# Mutations in a minibinder against a Nocardia recombinase domain

The target is a resolvase/invertase-type recombinase catalytic domain-containing protein from Nocardia.

Target sequence: MTAKAIGFVRKDLADDPRQDATTIRELADRVGYTLIEMLTPREEIEPDTATWLLARVHEHHAADVAIADERHIPEPMMDAVTAVCSVVTPIRIIPGHVRYPEG

Starting binder sequence: SVDYSAALNLIERMIKRIKTPEEKAKVRRRLEGYAFAYQVLYRLGGRDREELERQYRRAKRMLEAL

The two are predicted to dock like this:
């Protein structure tokens, strides 16, 4: 069984959000995770990005959050995310306390 | 500053519009996710702890009423 991942793109922090989403999809093939959702927060709709992402990790029992680069999850948000799952980037996996290793 | 109440305000509106058991189950899962998220953020500490705890308790009460 392949680990479930949520893709996450902060368009307000991205130079090219569409490319970042593509990067995350390509990373799934390379790393081997199953990408179950791509979250692209919109300030007018989602009032608190950290809360939203953490809620979806729990809702979907995700083992990983996949991002195009670490700017998308700055501190202190990274501490919150790695408390409950790992964060996957093109250059490294940031280890976390994975709650749902198999989905 | 961050408005931690906005997510549950939206969910209260979703609850009022539930028409099917499937919709109710989705709202329950969403609400459980937010309760979890508030708990995680609360454990990180910082100046928002009281507000995060209030929203956590609110989410739990909403789950009981659902």
């Amino acid at each position: 069984m392949t680990a479930k991942a949520i893709g996450f793109v902060r368009k307000d922090l991205a130079d090219d959000p569409r490319q970042d989403a593509t990067t995350i999809r390509e990373l799934a093939d390379r790393v081997g995770y199953t990408l179950i959702e791509m979250l692209t927060p919109r300030e007018e709709i989602e009032p608190d990005t950290a809360t939203w992402l953490l809620a979806r990790v729990h809702e979907h029992h995700a083992a990983d959050v996949a991002i195009a680069d670490e700017r998308h999850i700055p501190e202190p948000m990274m501490d919150a995310v790695t408390a409950v799952c790992s964060v996957v980037t093109p250059i490294r996996i940031i280890p976390g306390h994975v709650r749902y290793p198999e989905g | 500053s961050v408005d931690y109440s906005a997510a549950l305000n939206l969910i209260e509106r979703m609850i009022k519009r539930i028409k099917t058991p499937e919709e109710k189950a989705k709202v329950r899962r969403r609400l459980e996710g937010y309760a979890f998220a508030y708990q995680v953020l609360y454990r990180l500490g910082g100046r928002d702890r009281e507000e995060l705890e209030r929203q956590y308790r609110r989410a739990k009460r909403m789950l009981e009423a659902l």

All structures and outcomes here are computed predictions, and none has been confirmed by experiment.

## G33E and Y34F

Both mutations lie in the binder's second helix, where G33 grazes target A55 and H58, and Y34 rests against target T51, W52 and A55. Should the binder carry both, its predicted affinity falls steeply. No reliable pose emerges, and the starting design remains the running best. Glutamate may crowd a tight space, or the tyrosine hydroxyl may matter; the pair cannot separate these possibilities.

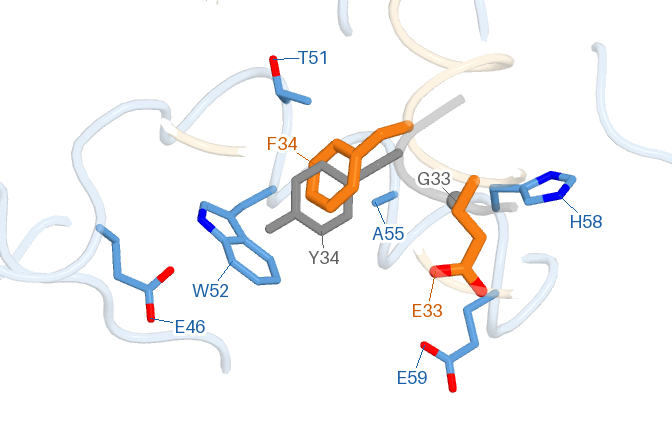
G33E and Y34F near target T51, W52, A55 and H58, with old side chains in gray, new ones in orange and target residues in blue. Each close-up shows one of several predicted models, with close polar atoms joined by dashes; the text goes by what most predictions agree on, which may be fewer bonds.

## A7L

Binder A7, in the first helix, has no stable contact with the target. All told, the A7L variant is predicted to bind more strongly, and it becomes the running best. Leucine reaches target I45, D48, T51 and W52, although binder Y34 loses touch with T51. The longer hydrophobic side chain probably fills space that alanine leaves empty.

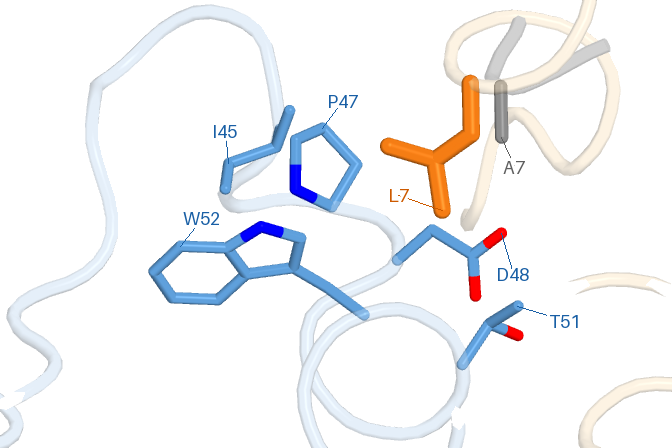
A7L beside target I45, P47, D48, T51 and W52.

## F36H

Binder F36, in the second helix, lies against target H58 and V84. When F36H is applied, binding should weaken sharply, so the mutation is dropped. Histidine keeps H58 but loses V84, while binder R30 settles against target E59. The smaller, more polar ring appears to cover the valine poorly.

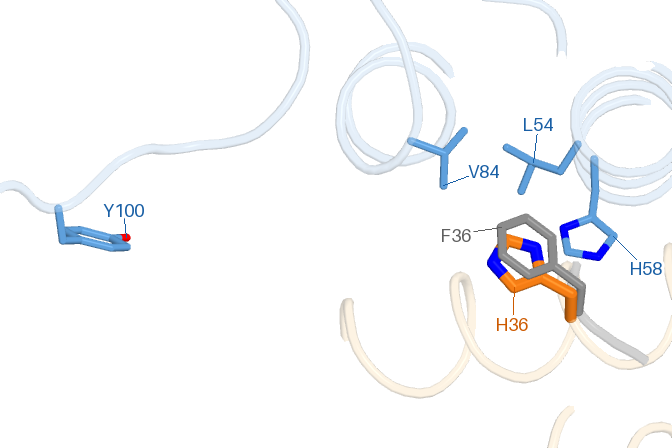
F36H among target L54, H58, V84 and Y100.

## F36L

Leucine now replaces the binder ring that spans target H58 and V84. Relative to the running best, F36L is predicted to bind far worse, and F36 stays. The model cannot place this variant with confidence. Since leucine is also nonpolar, the size and flat shape of phenylalanine probably matter along with its hydrophobicity.

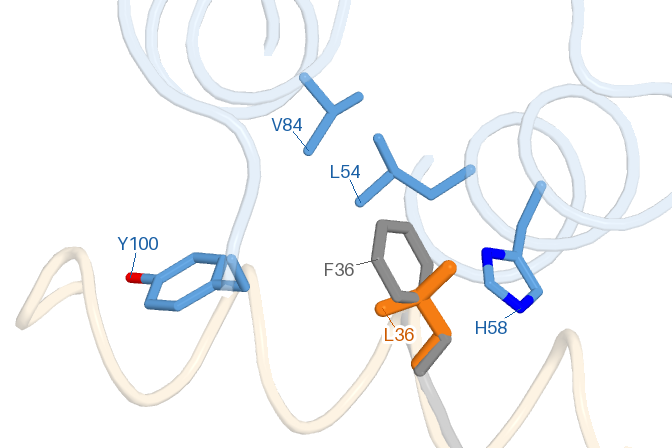
F36L laid onto the earlier design's pose, with target L54, H58, V84 and Y100.

## D3E and Y38F

Binder D3, in the N-terminal loop, brushes target P47 and D48, while Y38, in the second helix, leans on target T51. With both mutations, the binder's computed affinity drops greatly, and neither is kept. No dependable pose is found. The changes are chemically modest, an added methylene and a lost hydroxyl, and either or both could be responsible.

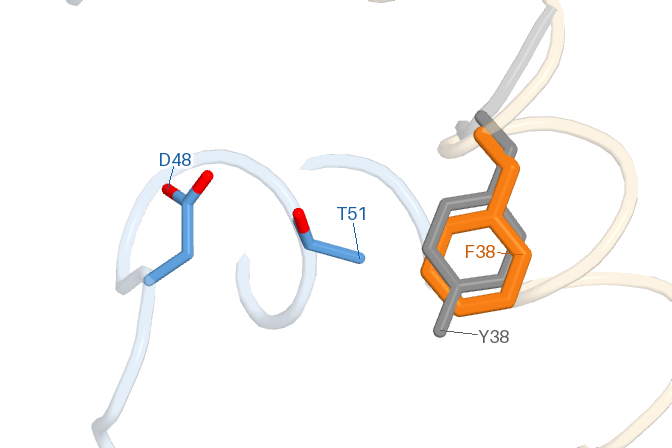
Y38F beside target D48 and T51.

## Y38R

This mutation exchanges the binder tyrosine on target T51 for a flexible, positive side chain. Overall, the Y38R variant is expected to bind much more weakly and is set aside. Yet arginine still packs against T51, hydrogen-bonds to it and forms a salt bridge with target D48, while binder Y34 trades target A55 for T51. These contacts do not explain the loss, and they show that a new salt bridge is no guarantee of improvement.

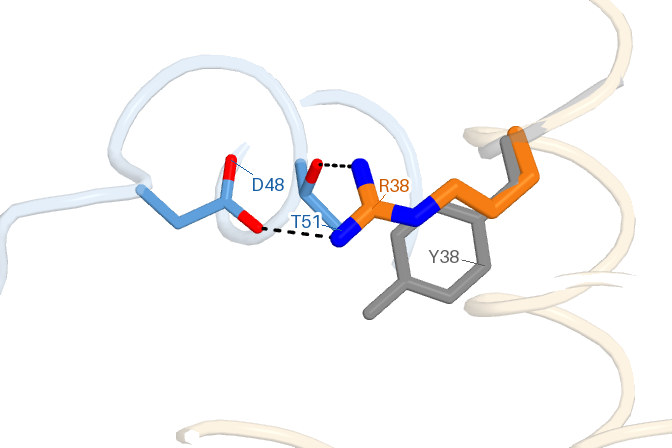
Y38R beside target D48 and T51.

## Q39L

Binder Q39 sits in the second helix without a lasting target contact. When Q39L is applied, binding should persist about unchanged, so the running best keeps glutamine. Leucine only skims E102 and G103 at the target's C-terminus, which probably offers little hydrophobic surface to bury.

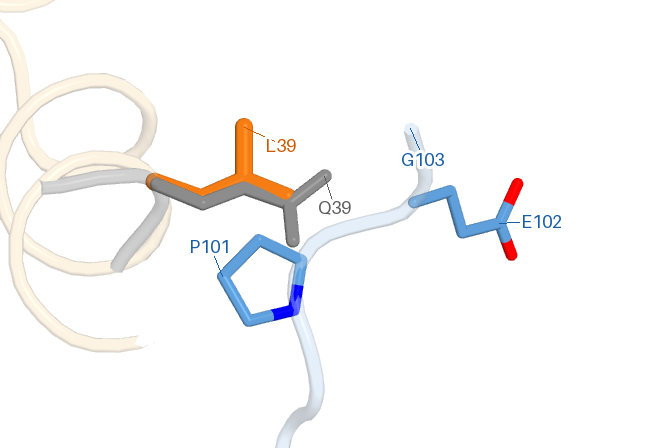
Q39L near target P101, E102 and G103.

## Y38L

Here the binder tyrosine resting on target T51 becomes aliphatic. Compared with the running best, Y38L is predicted to bind far worse and is discarded. Leucine still meets T51, so the contacts give no clear cause. Taken with the arginine and phenylalanine variants, this suggests a preference for the whole tyrosine side chain, though phenylalanine appears only alongside D3E.

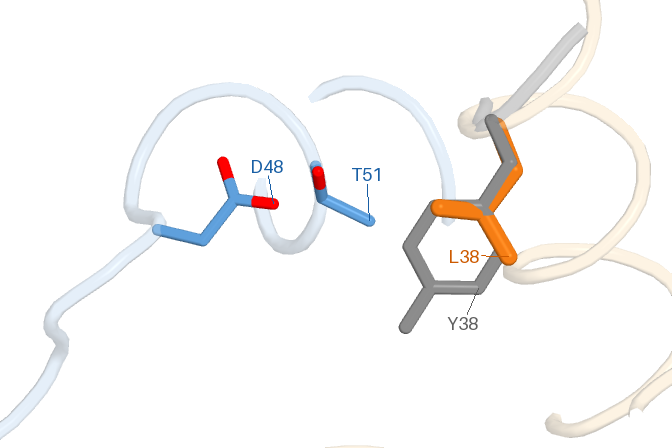
Y38L beside target D48 and T51.

## L7F and A37S

Binder L7 touches target I45, D48, T51 and W52, and A37, in the second helix, sits against target T51, L54 and A55. Should the binder carry both mutations, its modelled affinity falls markedly, so L7 and A37 remain. Phenylalanine loses I45, whereas serine retains alanine's neighbors and adds a hydrogen bond to the T51 backbone. Binder R30 and Y34 also gain packing on target E59 and T51, respectively. An ill-fitting ring or a hydroxyl in nonpolar surroundings could each be costly.

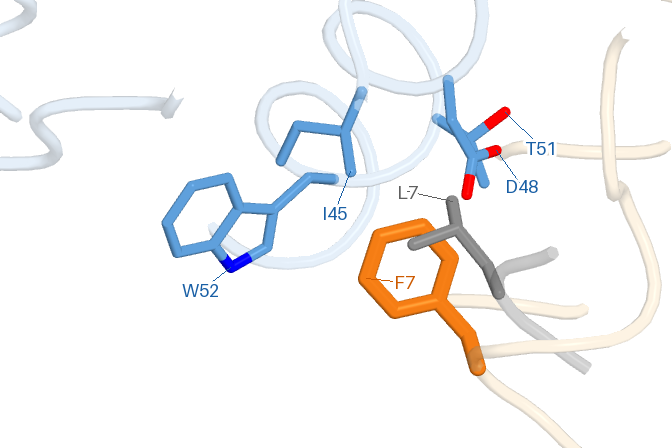
L7F among target I45, D48, T51 and W52.

## F36N and R43K

Binder F36 covers target H58 and V84, and R43, farther along the same helix, lies on target Y100. Taken together, these mutations are predicted to weaken binding greatly, and both are left behind. The complex has no trustworthy pose. Small, polar asparagine is a plausible cause given the other results at position 36, but the effect of lysine is not isolated.

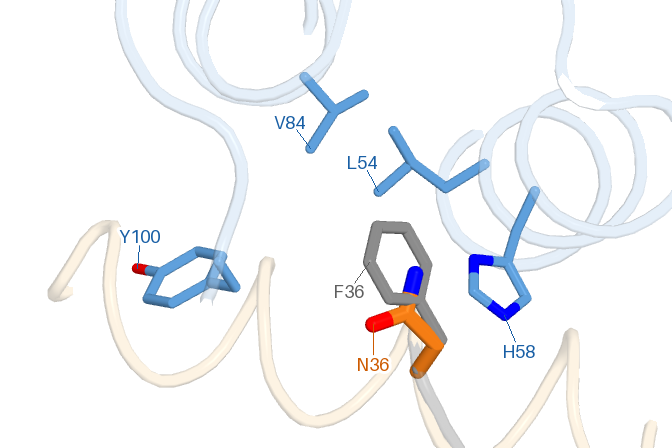
F36N laid onto the earlier design's pose, with target L54, H58, V84 and Y100.

## L41V

Binder L41, in the second helix, nestles against target A50, T51 and L54. When L41V is applied, binding should weaken considerably, and leucine is retained. Valine makes only glancing contact with T51 and L54, and new packing of binder R30 on target E59 does not compensate. The shorter side chain probably cannot reach across the gap.

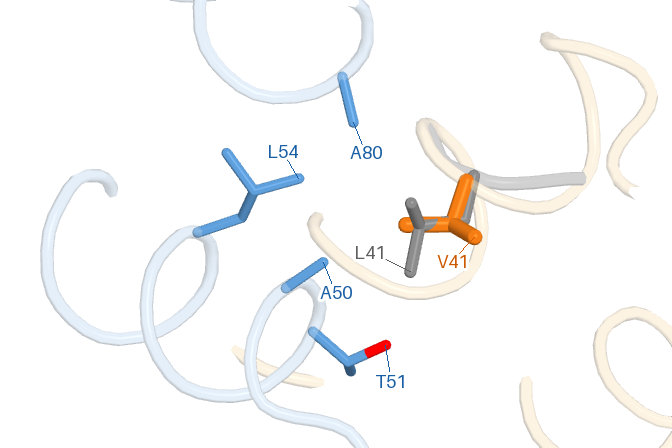
L41V among target A50, T51, L54 and A80.

## D3Y

This mutation puts an aromatic ring in the binder's loop, where D3 lightly touches target P47 and D48. Relative to the running best, D3Y is expected to bind much worse and is not carried forward. Tyrosine lies against target I45 instead, which does not account for the decline. Aspartate, which often caps the start of a helix, may help to shape this segment.

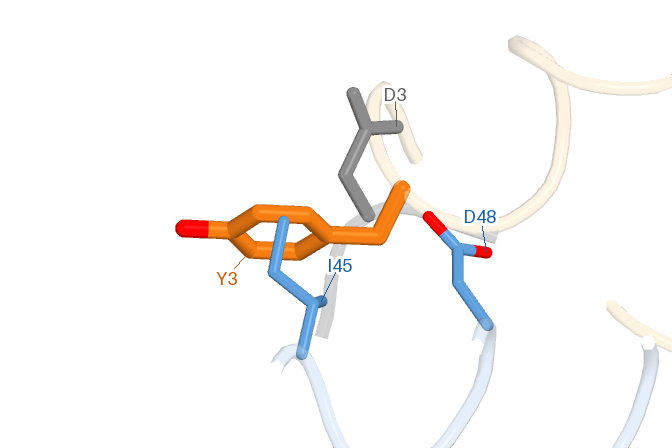
D3Y near target I45 and D48.

## R30D and R43E

Both mutations reverse a charge in the second helix. Binder R30 forms a salt bridge with target E59 but presses against the similarly charged target R56, while binder R43 rests on target Y100. With both in place, predicted affinity rises, and this variant becomes the running best.

D30 now pairs with R56, though it lies near the negative E59, and binder R29 takes over the salt bridge to E59. E43 only grazes target R99. Giving R56 and E59 each an oppositely charged partner plausibly explains the gain, but neither mutation can be credited alone.

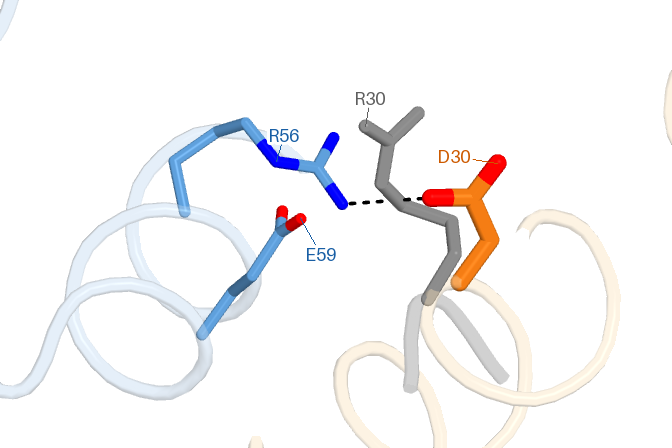
R30D beside target R56 and E59.

## F36E

In the new running best, binder F36 contacts target R99 as well as H58 and V84. All told, the F36E variant is predicted to bind far more weakly, and phenylalanine is kept. No credible pose results. Although glutamate could in principle pair with R99, a charge beside V84 is probably a poor substitute for a broad nonpolar ring.

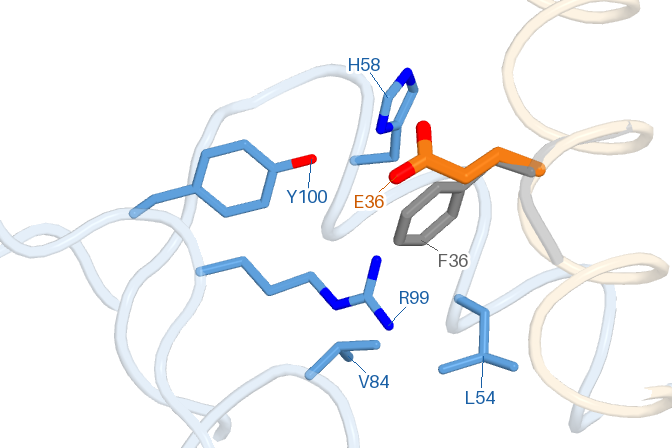
F36E laid onto the earlier design's pose, with target L54, H58, V84, R99 and Y100.

## L7D and L10D

In the first helix, binder L7 meets target I45, D48, T51 and W52, and L10 lies along target E44. When both become aspartate, binding should weaken severely, so the leucines stay. D7 gives up the packing and sits near the negative D48, D10 has no persistent partner, and binder D3 loses its backbone hydrogen bond to target P47. Lost hydrophobic contact and charge repulsion probably both contribute.

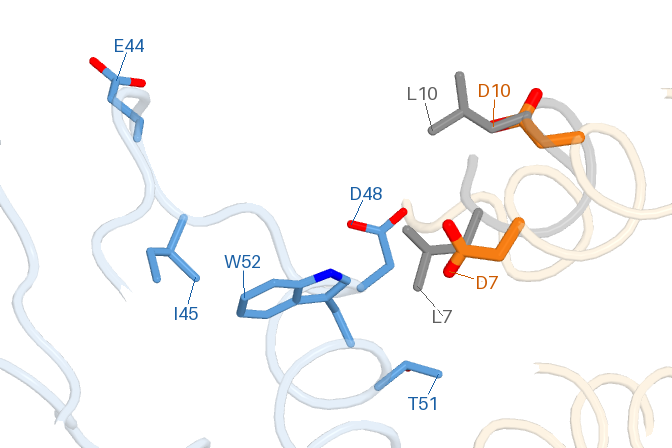
L7D and L10D near target E44, I45, D48, T51 and W52.

## D30W and A37P

Binder D30 pairs with target R56 close to E59, and A37 fits against target T51 and L54. Against the running best, this double variant is predicted to bind far worse and is rejected. Its placement on the target is uncertain. Tryptophan cannot form the salt bridge and proline tends to disrupt helices, so either could explain the result.

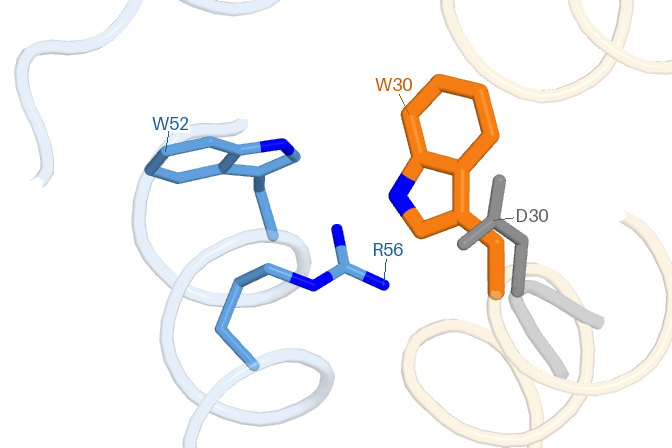
D30W laid onto the earlier design's pose, with target W52 and R56.

## L41F

This mutation enlarges the binder side chain that now touches target T51 and L54. Should the binder carry L41F, its computed affinity holds roughly steady, and the running best is unchanged. Phenylalanine also reaches target A50 and A80, and binder L44 gains target A83, but binder Y4 loses target D48. These changes may cancel. Alongside L41V, the result suggests that this site tolerates extra bulk better than a shorter side chain.

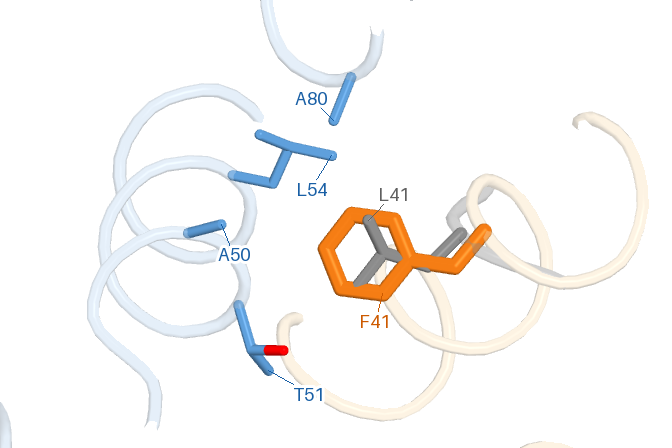
L41F among target A50, T51, L54 and A80.

## D30E

One methylene is added to the binder aspartate that bridges to target R56 near E59. On balance, the D30E variant is expected to bind much more weakly, so D30 remains. Glutamate holds no consistent contact and the pose moves. Binder D3 loses its backbone hydrogen bond to target P47, while binder Y4 and A6 leave target D48 and P47, respectively. With the charge unchanged, side-chain geometry appears to matter.

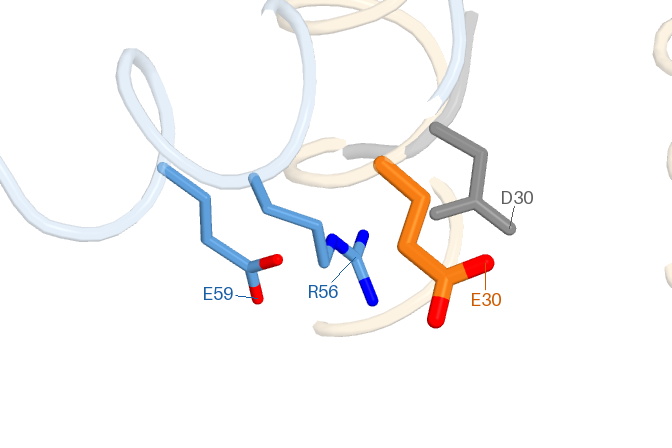
D30E near target R56 and E59.

## L10D

Binder L10, which lies along target E44, is now mutated by itself. When L10D is applied, binding should weaken drastically, and the mutation is not adopted. The model finds no convincing pose, perhaps because aspartate removes nonpolar packing and brings a like charge toward E44. This mutation alone could therefore account for the predicted loss with L7D and L10D together, leaving the cost of L7D unresolved.

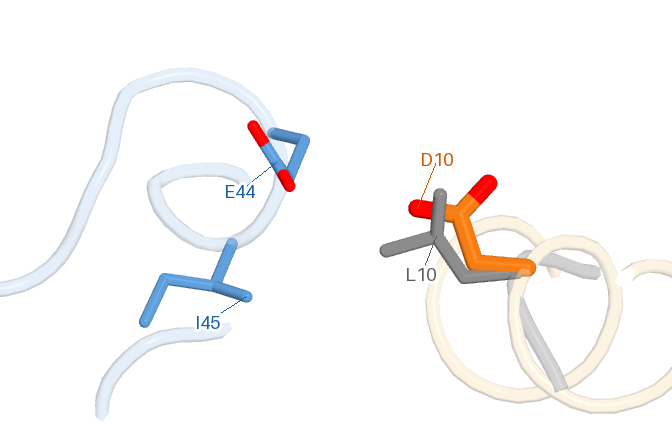
L10D laid onto the earlier design's pose, with target E44 and I45.

## The design carrying A7L, R30D and R43E

The best design overall combines these three mutations. It is predicted to bind far better than the starting design, and its interface is modelled with confidence.

Final binder sequence: SVDYSALLNLIERMIKRIKTPEEKAKVRRDLEGYAFAYQVLYELGGRDREELERQYRRAKRMLEAL

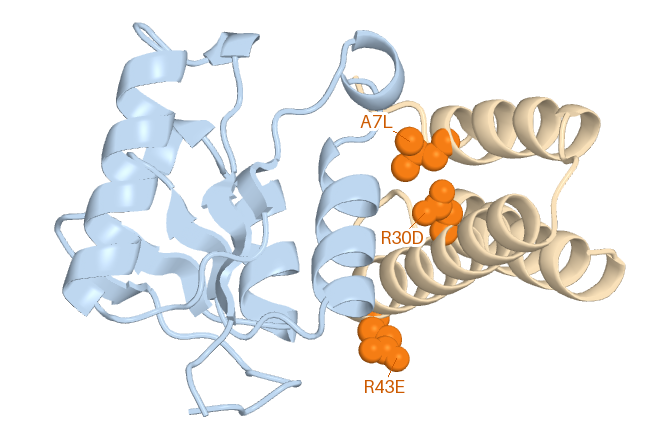
The whole final complex, with the target in pale blue, the binder in pale orange and side chains that differ from the start as orange spheres.

## What the predictions favor

The predictions favor a largely hydrophobic second helix laid across target T51, W52, L54, A55, H58 and V84. Binder position 36 prefers phenylalanine, position 38 tyrosine, and position 41 leucine or phenylalanine. Binder Y34 and the small A37 also sit on this surface but are changed only in double mutants. V40 and L44, which are never varied, cover target L54, V84 and A80.

On the first helix, the model favors leucine at position 7, against target I45, D48, T51 and W52, and at position 10, against target E44. Just before this helix, binder D3 makes a backbone hydrogen bond to target P47, while V2 and Y4 rest on target D48. At the charged patch, the favored arrangement pairs a short acidic side chain, binder D30, with target R56, and binder R29 with target E59. E43 accompanies this arrangement, but its own contribution is unknown.

The predictions argue against smaller or polar residues at binder position 36, arginine or leucine at 38, valine at 41, aspartate at 10, tyrosine at 3 and glutamate at 30. Added bulk appears to pay where it fills an empty space, as at position 7, whereas the changes at 39 and 41 show that extra contact alone need not raise predicted affinity.